A phenylalanine on a loop of the target, a polymerase nucleotidyl transferase domain-containing protein from Methanomicrobiales, was the landmark of this site. Around it lay a mixture of greasy and charged side chains, faced by a helical minibinder of 66 residues.

Target sequence: MNMEKRQKDYCLSSEKDDMELRAEGTTLYIDGRELSELDLFVCRFLDILEDYSPYTIISGYVAILFGRTRSTEDIDLLIPVCSYPSFHSLHDACIDHGFEFLNAEDAEGLYSFLSSGYGIRLCEKDTFIPNIEIKFIKNESDEYSFEKRIQLIINGRTFFISPLEIQIAYKFWLGSQKDIEDAIFIRNVCRDVIDEKLLQDFCKSFGVTYESA

Starting binder: MITLSEYLKEPDGREKFRGRLLEQHDFLQSPLSDEEAEAIAEAIMDDPGVTTAAAAYRRFREAVRQ

Predicted structure:
């Protein structure tokens, strides 16, 4: 599968004229967007995670990274299946940096959740929202999203995110008002970098159509 | 950033958090019925002494594995 690369600068559609979306190969840049408190929370976790595992951000937070002005309770990530010792090290690093996990009392219990196909949740100590949900890659859509993940750079900070086309199609398939609004928002902001043929192919695969107007 | 107490006051907050606790029940495969597990979740959410999500999850695990 080939994605057409964009190399031209393209200004983001936003409330502020100084925000810009640019593409350089398969990497996307958003200039002029300040990181929010939610973004900084995510960065605190990613600063830890990067030493232990690659990742792909999926679902609702992707729209927020592109400037959608809604909040979210969850930041959802996929990571490759890893060994228990590797997970234990990640777990201990998170604890050492002020995070706590919800689903079990110790790393063995948490790893059992992950290995069984469940997500695990963590948050900063004594808070609940926002929280991070981590899942292991477990199906073909997860594998595609991870293998074709996009590097998005905002204000010098890297976020690896799911490909836009599968994300948009999936949100139309989910079909809630919020999901549809997210999908339309991403498509409009990213119009010049989206592979329209690929997007239509994913929509067909999910059995959905969308209105381009 | 919000606490569990603040979250439970939001629209649908109790319903959503109950669902998250009941996911623990499904995984743990405890001998309790769904109705018994729901009653435990409700009691935890009504307990003013349980103020963090971690504490609520811990109390739930302890109660459903008893």
């Amino acid at each position: 599968m080939n994605m057409e690369k964009r190399q031209k600068d393209y200004c983001l559609s936003s409330e502020k004229d100084d925000m810009e979306l640019r593409a350089e190969g398969t990497t996307l840049y958003i200039d002029g967007r300040e990181l929010s408190e939610l973004d900084l929370f995510v960065c605190r976790f990613l600063d830890i995670l990067e030493d232990y595992s690659p990742y792909t951000i999926i679902s609702g937070y992707v729209a927020i990274l592109f400037g959608r002005t809604r909040s979210t309770e969850d930041i959802d990530l996929l990571i490759p299946v890893c060994s228990y010792p590797s997970f234990h090290s990640l777990h201990d690093a998170c604890i050492d940096h002020g995070f706590e996990f919800l689903n079990a009392e110790d790393a063995e219990g948490l790893y059992s959740f992950l290995s069984s196909g469940y997500g695990i949740r963590l948050c900063e100590k004594d808070t609940f929202i926002p929280n991070i949900e981590i899942k292991f890659i477990k199906n073909e859509s997860d594998e595609y999203s991870f293998e074709k993940r996009i590097q998005l750079i905002i204000n010098g900070r890297t976020f690896f995110i799911s490909p836009l086309e599968i994300q948009i199609a999936y949100k139309f398939w989910l079909g809630s008002q919020k999901d549809i609004e997210d999908a339309i928002f991403i498509r409009n902001v990213c119009r010049d970098v989206i592979d329209e043929k690929l997007l239509q192919d994913f929509c067909k695969s999910f059995g959905v159509t969308y209105e381009s107007a | 950033m919000i606490t569990l107490s603040e979250y439970l006051k939001e629209p649908d907050g109790r319903e959503k958090f109950r669902g998250r606790l009941l996911e623990q029940h499904d995984f743990l495969q405890s001998p309790l019925s769904d109705e018994e597990a729901e009653a435990i979740a409700e009691a935890i959410m009504d307990d003013p002494g349980v103020t963090t999500a971690a504490a609520a999850y811990r109390r739930f695990r302890e109660a459903v594995r008893q």

That phenylalanine was Phe128. Residues numbered above 66 belong to the target, and lower numbers to the binder unless stated otherwise. All structures here were computed, and every outcome was judged from those modelled interfaces rather than measured. Each step mutated the best design so far, called the parent.

## Step 1: Y7W/R61K

Y7W/R61K lowered predicted affinity. Trp7 packed where tyrosine had but lost the hydrogen bond to Glu73. Lys61 kept the bond to the Leu102 backbone and formed a salt bridge with Glu105, yet gave up packing on Ala104 and Glu105. Ile2 also lost its backbone hydrogen bonds to Phe128 and Ile129. The new ion pair apparently could not cover these losses.

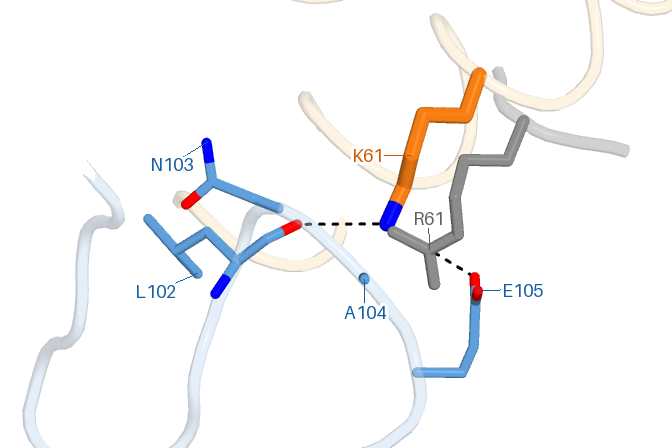
R61K beside target Leu102, Ala104 and Glu105, with the old side chain gray, the new one orange and target residues blue. Dashes in these pictures mark polar contacts in a single prediction; the description keeps to bonds found in a majority of the models.

## Step 2: I2F/R20N/A53L/R61E

This combination was predicted to be severely damaging. Phe2 lacked the backbone bonds to the target loop, and Asn20 traded salt bridges with Glu73 and Asp74 for a hydrogen bond to Arg121. Glu61 lost arginine's hold on Leu102 through Glu105, a stretch probably unwelcoming to another acid. Leu53 added contacts, but blame could not be apportioned.

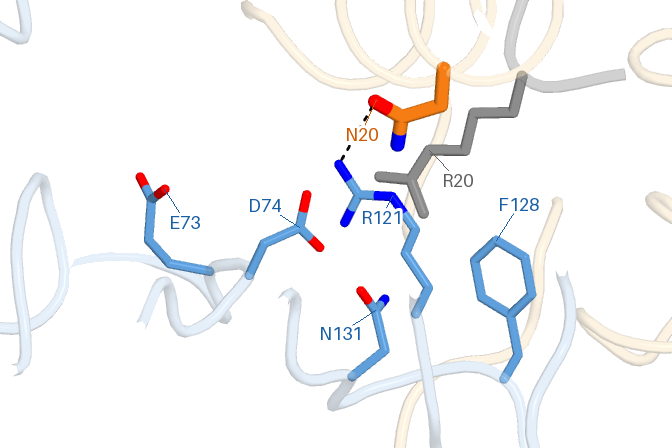
R20N near target Glu73, Asp74, Arg121 and Phe128.

## Step 3: I2V/L28F/E38R/Y57F

Predicted affinity was higher with I2V/L28F/E38R/Y57F, which became the parent. Phe28, in the second helix, packed against Phe113, where leucine had made no lasting contact. This aromatic pairing was the likeliest source of the gain, though it was not tested alone. Val2 preserved the backbone bonds, Phe57 kept Leu102 while releasing Asn103, and Arg38 had no stable partner on the target. Arg20 lost its Glu73 salt bridge and Phe128 packing.

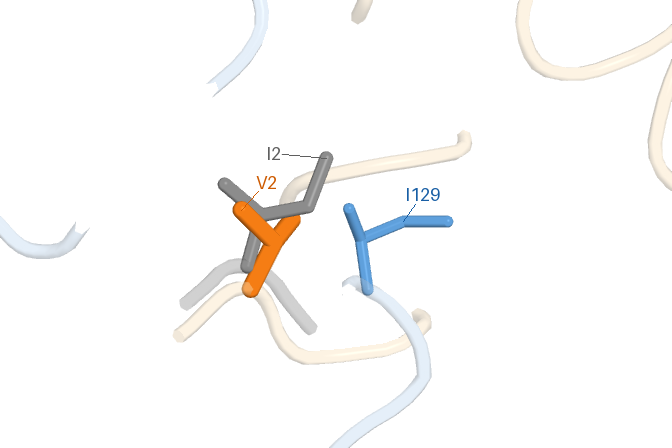
I2V beside target Ile129.

## Step 4: M1V/V2I/A54R/F57Y

M1V/V2I/A54R/F57Y was expected to hurt. The short Val1 retained Thr127 but no longer reached Pro130 or the target's Phe41, as methionine had. Positions 2 and 57 returned to their starting residues and contacts, while Arg54 gained a salt bridge with Glu105 and a bond to the Phe101 backbone. Lost hydrophobic contact at the terminus may have outweighed these polar additions.

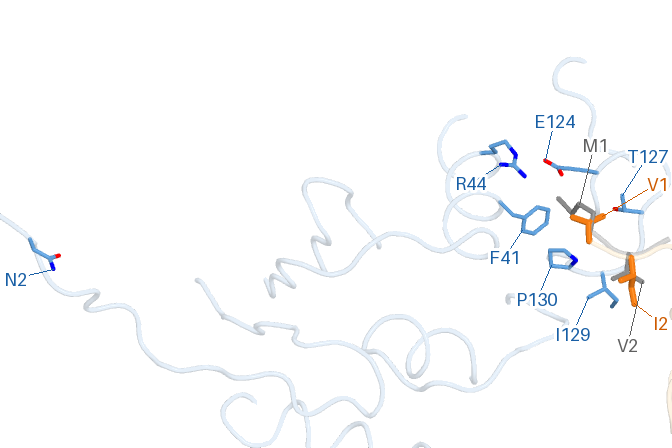
M1V and V2I near target Phe41, Thr127, Ile129 and Pro130.

## Step 5: E10L/F27W/F28T/A54D

Predicted affinity fell sharply with E10L/F27W/F28T/A54D. The complex could not be modelled reliably, so only the old contacts offered clues. Phe27 had nestled among Ser112, Phe113, Ser116 and Tyr118, with Phe28 alongside on Phe113. Enlarging one ring and removing the other may have spoiled that fit, and Asp54 placed an acid at a position near Glu100.

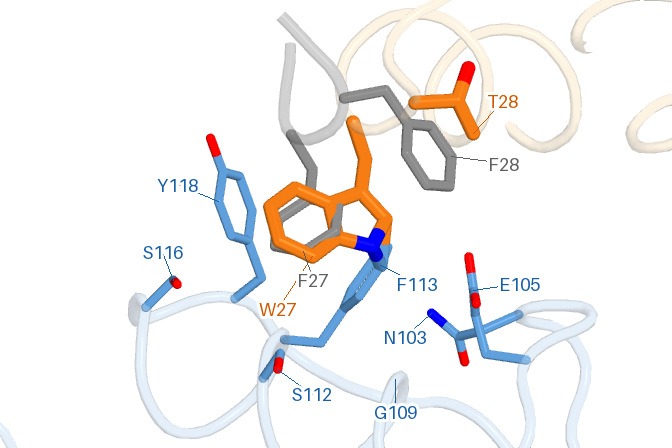
F27W and F28T near target Ser112, Phe113, Ser116 and Tyr118.

## Step 6: M1W/R61I

M1W/R61I was predicted to be strongly damaging. Trp1 kept methionine's partners, added the target's Glu37 and hydrogen-bonded to Glu124. In the fourth helix, Ile61 packed on Asn103 and Phe113 but could supply neither arginine's bond to the Leu102 backbone nor its salt bridge with Glu105. That loss seemed the more likely cause, although a cost from the bulky tryptophan could not be excluded.

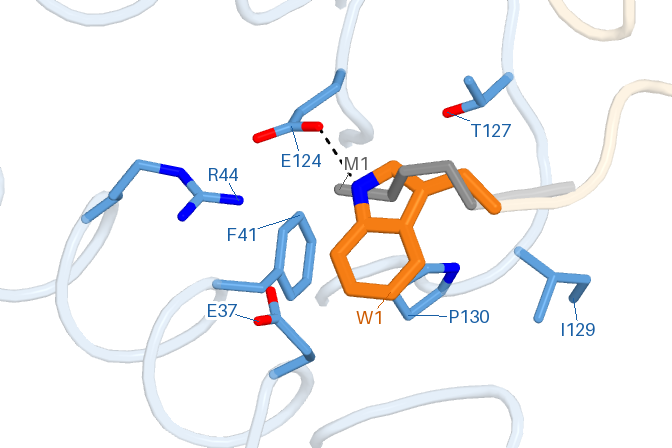
M1W among target Glu37, Phe41, Glu124, Thr127 and Pro130.

## Step 7: Y7Q/E10Y/D26M/F28Q

These mutations gave lower predicted affinity. Gln7 kept only Phe128 from tyrosine's partners, and Gln28 lost Phe113. Tyr10 picked up packing on Glu73 and Ile129, while Met26, like aspartate, merely grazed Tyr118. Val2 also lost its backbone bonds. The flexible amides probably made poor substitutes for broad aromatic surfaces.

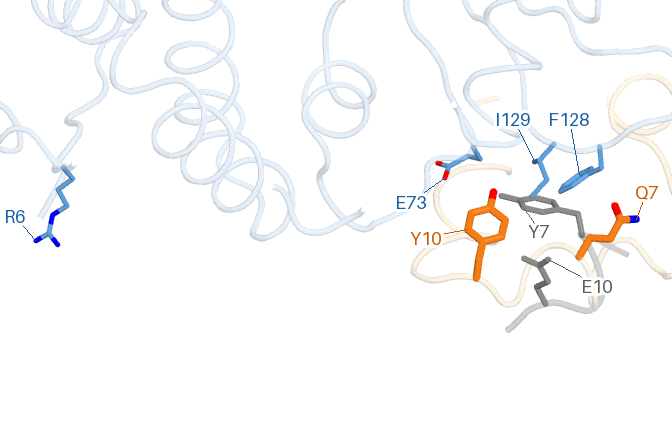
Y7Q and E10Y near target Glu73, Phe128 and Ile129.

## Step 8: L4F/E23D

The pair L4F/E23D was expected to hurt. Position 4 only brushed Phe128 with either side chain. The shorter Asp23 lost a faint contact with Arg121, while Arg20 regained its salt bridge with Glu73. These small shifts did not explain the decline.

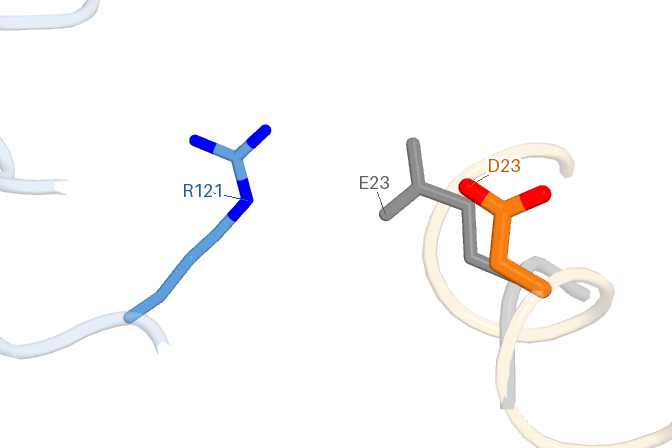
E23D beside target Arg121.

## Step 9: Y7Q/Q24F

With Y7Q/Q24F, predicted affinity was far lower. No dependable binding arrangement emerged. Tyr7's ring and hydroxyl were again removed, and a bulky ring replaced Gln24, which had lightly touched Leu102, Asn103 and Phe113. Crowding there was possible but unconfirmed.

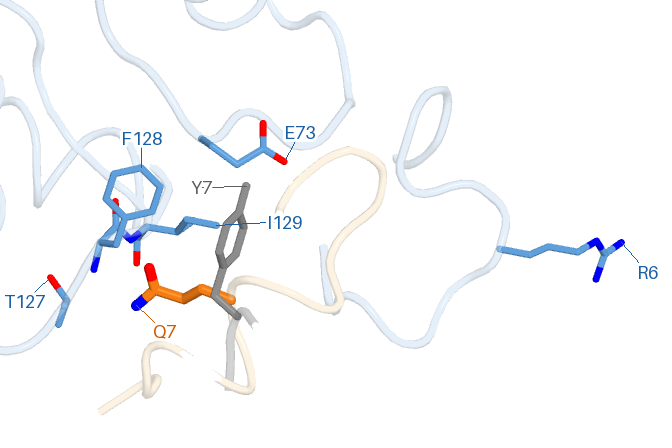
Y7Q near target Glu73, Phe128 and Ile129.

## Step 10: E10F/D26E

E10F/D26E was predicted to be tolerated, with essentially no change, and the parent was retained. Phe10 removed a negative charge close to Glu73 but found no lasting partner, and Glu26 remained at the fringe of Tyr118. The apparent repulsion at position 10 had probably cost little.

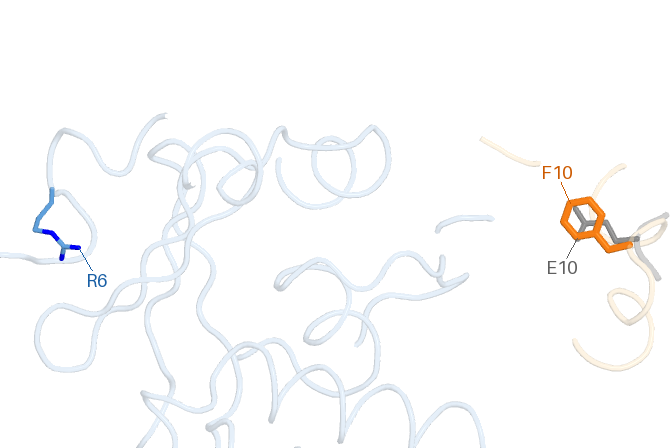
E10F near the target's Arg6.

## Step 11: Q24R/F28Y

Q24R/F28Y was expected to hurt badly. Arg24 pressed against Asn103 and Phe113, while Tyr28 left Phe113 and hydrogen-bonded to Glu105. Phe27 lost Ser112, Arg20 lost its packing on Arg121, and Ala53 lost Leu102. The longer arginine, the added hydroxyl or both may have displaced the second helix. An aromatic residue at position 28 was thus no guarantee of the Phe113 contact.

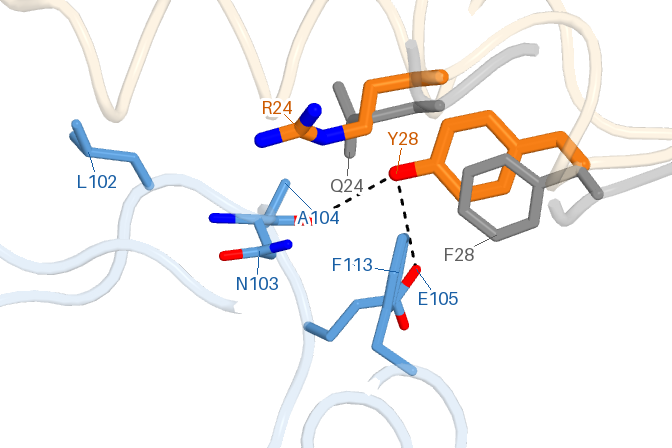
Q24R and F28Y near target Asn103, Glu105 and Phe113.

## Step 12: L4Y/R20Y

L4Y/R20Y was predicted to be advantageous and became the parent. Arg20 had paired with Asp74, but at the price of lying against the like-charged Arg121. Tyr20 gave up that salt bridge, packed on Arg121 without repulsion, added Phe128 and hydrogen-bonded to Glu73. A neutral ring with a polar tip seemed well suited to these mixed surroundings. Tyr4 only skimmed Phe128, as leucine had, so position 20 was the probable, though not isolated, source of the gain.

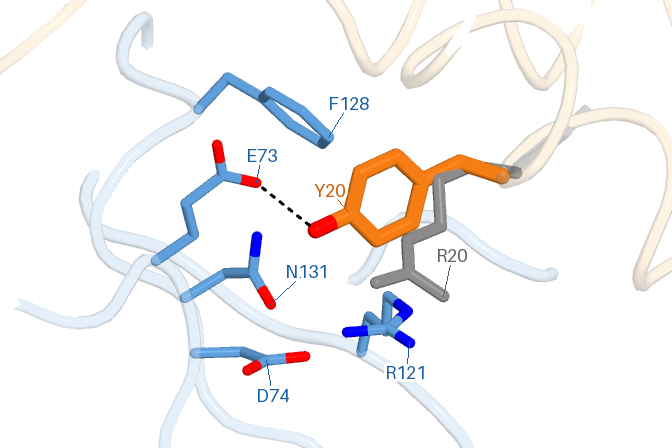
R20Y among target Glu73, Asp74, Arg121 and Phe128.

## Step 13: Y4N/Y20M/F27P/F28H

Predicted affinity dropped steeply with Y4N/Y20M/F27P/F28H, and the model gave no trustworthy placement of the binder. Met20 lacked the hydroxyl that had bonded to Glu73, and both phenylalanines facing Phe113 were replaced. Proline, which cannot donate a backbone hydrogen bond, may also have disrupted the second helix.

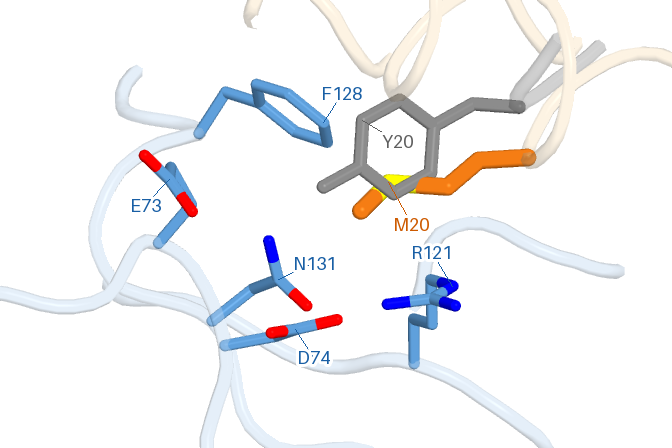
Y20M near target Glu73, Arg121 and Phe128.

## Step 14: F17I/D26E/A53E/R61N

This set was predicted to be damaging. Ile17 still packed on Phe128, and Glu26 stayed peripheral. Glu53 added packing on Leu102 but brought its charge close to Glu100, while Asn61 exchanged arginine's contacts for a bond to the Asn103 backbone. Lys16 and Tyr20 switched from Glu73 to Asp74. A poorer charge match along the fourth helix was a plausible explanation.

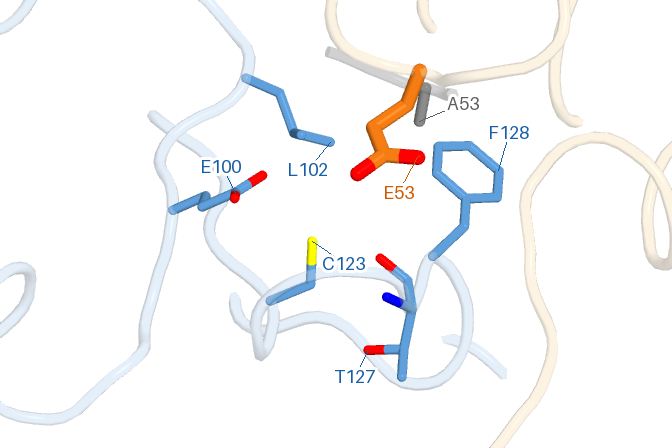
A53E near target Glu100, Leu102 and Phe128.

## Step 15: E10M/R65Q

Predicted affinity was about the same with E10M/R65Q, and the parent stood. Met10 removed the charge near Glu73 without gaining a contact, and neither residue at position 65 engaged the target steadily. As in step 10, removing Glu10 brought no evident benefit.

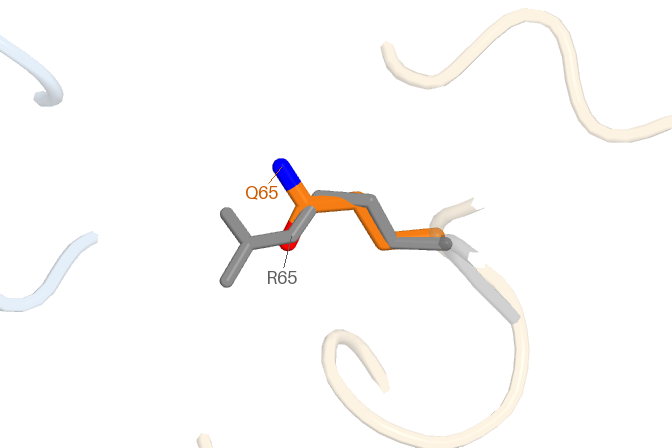
R65Q, with no target residue close enough to be drawn.

## Step 16: V2I/E23D/F27L/A53W

V2I/E23D/F27L/A53W was expected to hurt greatly. Leu27 kept Phe113 and Tyr118 and added Asn103, but lost Ser112 and Ser116. Asp23 retained the salt bridge with Arg121. Trp53 spread across Thr127, Phe128 and Ile129, while position 2 lost its hold on that loop and Tyr7 left Phe128. Since isoleucine had formed the backbone bonds in earlier designs, displacement by the large tryptophan was a reasonable suspicion.

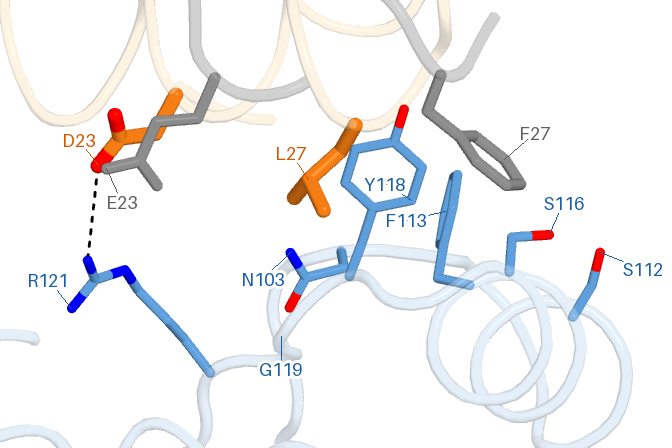
F27L and E23D near target Ser112, Phe113, Ser116, Tyr118 and Arg121.

## The resulting design

The best design came from step 12 and carried I2V/L4Y/R20Y/L28F/E38R/Y57F. Its predicted affinity was far higher than that of the starting binder, and its interface was modelled with confidence.

Final binder: MVTYSEYLKEPDGREKFRGYLLEQHDFFQSPLSDEEARAIAEAIMDDPGVTTAAAAFRRFREAVRQ

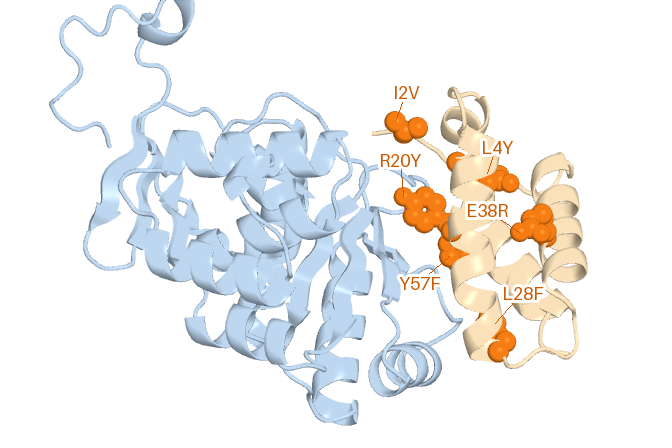
The whole final complex, with the target pale blue, the binder pale orange and side chains that differ from the start as orange spheres.

## What the predictions favored

Because mutations came in groups, these preferences remained inferences. Around Phe128, the predictions favored packing from Tyr7, Phe17 and Tyr20, with a small Ala53. Both tyrosines also hydrogen-bonded to Glu73, which Lys16 met with a salt bridge. At the terminus, Met1 reached Pro130 and the target's Phe41, while a compact Val2 let the backbone pair with the target loop.

The surface around Phe113 favored phenylalanine at both 27 and 28. In the fourth helix, Phe57 covered Leu102, and Arg61 combined a backbone bond, packing and a salt bridge with Glu105. Every design that replaced this arginine had lower predicted affinity.

The changes to avoid were acids at 53, 54 or 61, large side chains at 24 or 53, and loss of the aromatic residues at 7, 27 or 28. Positions 10, 26 and 65 appeared permissive. Elsewhere, added contacts often accompanied lower predicted affinity when the established ones were disturbed.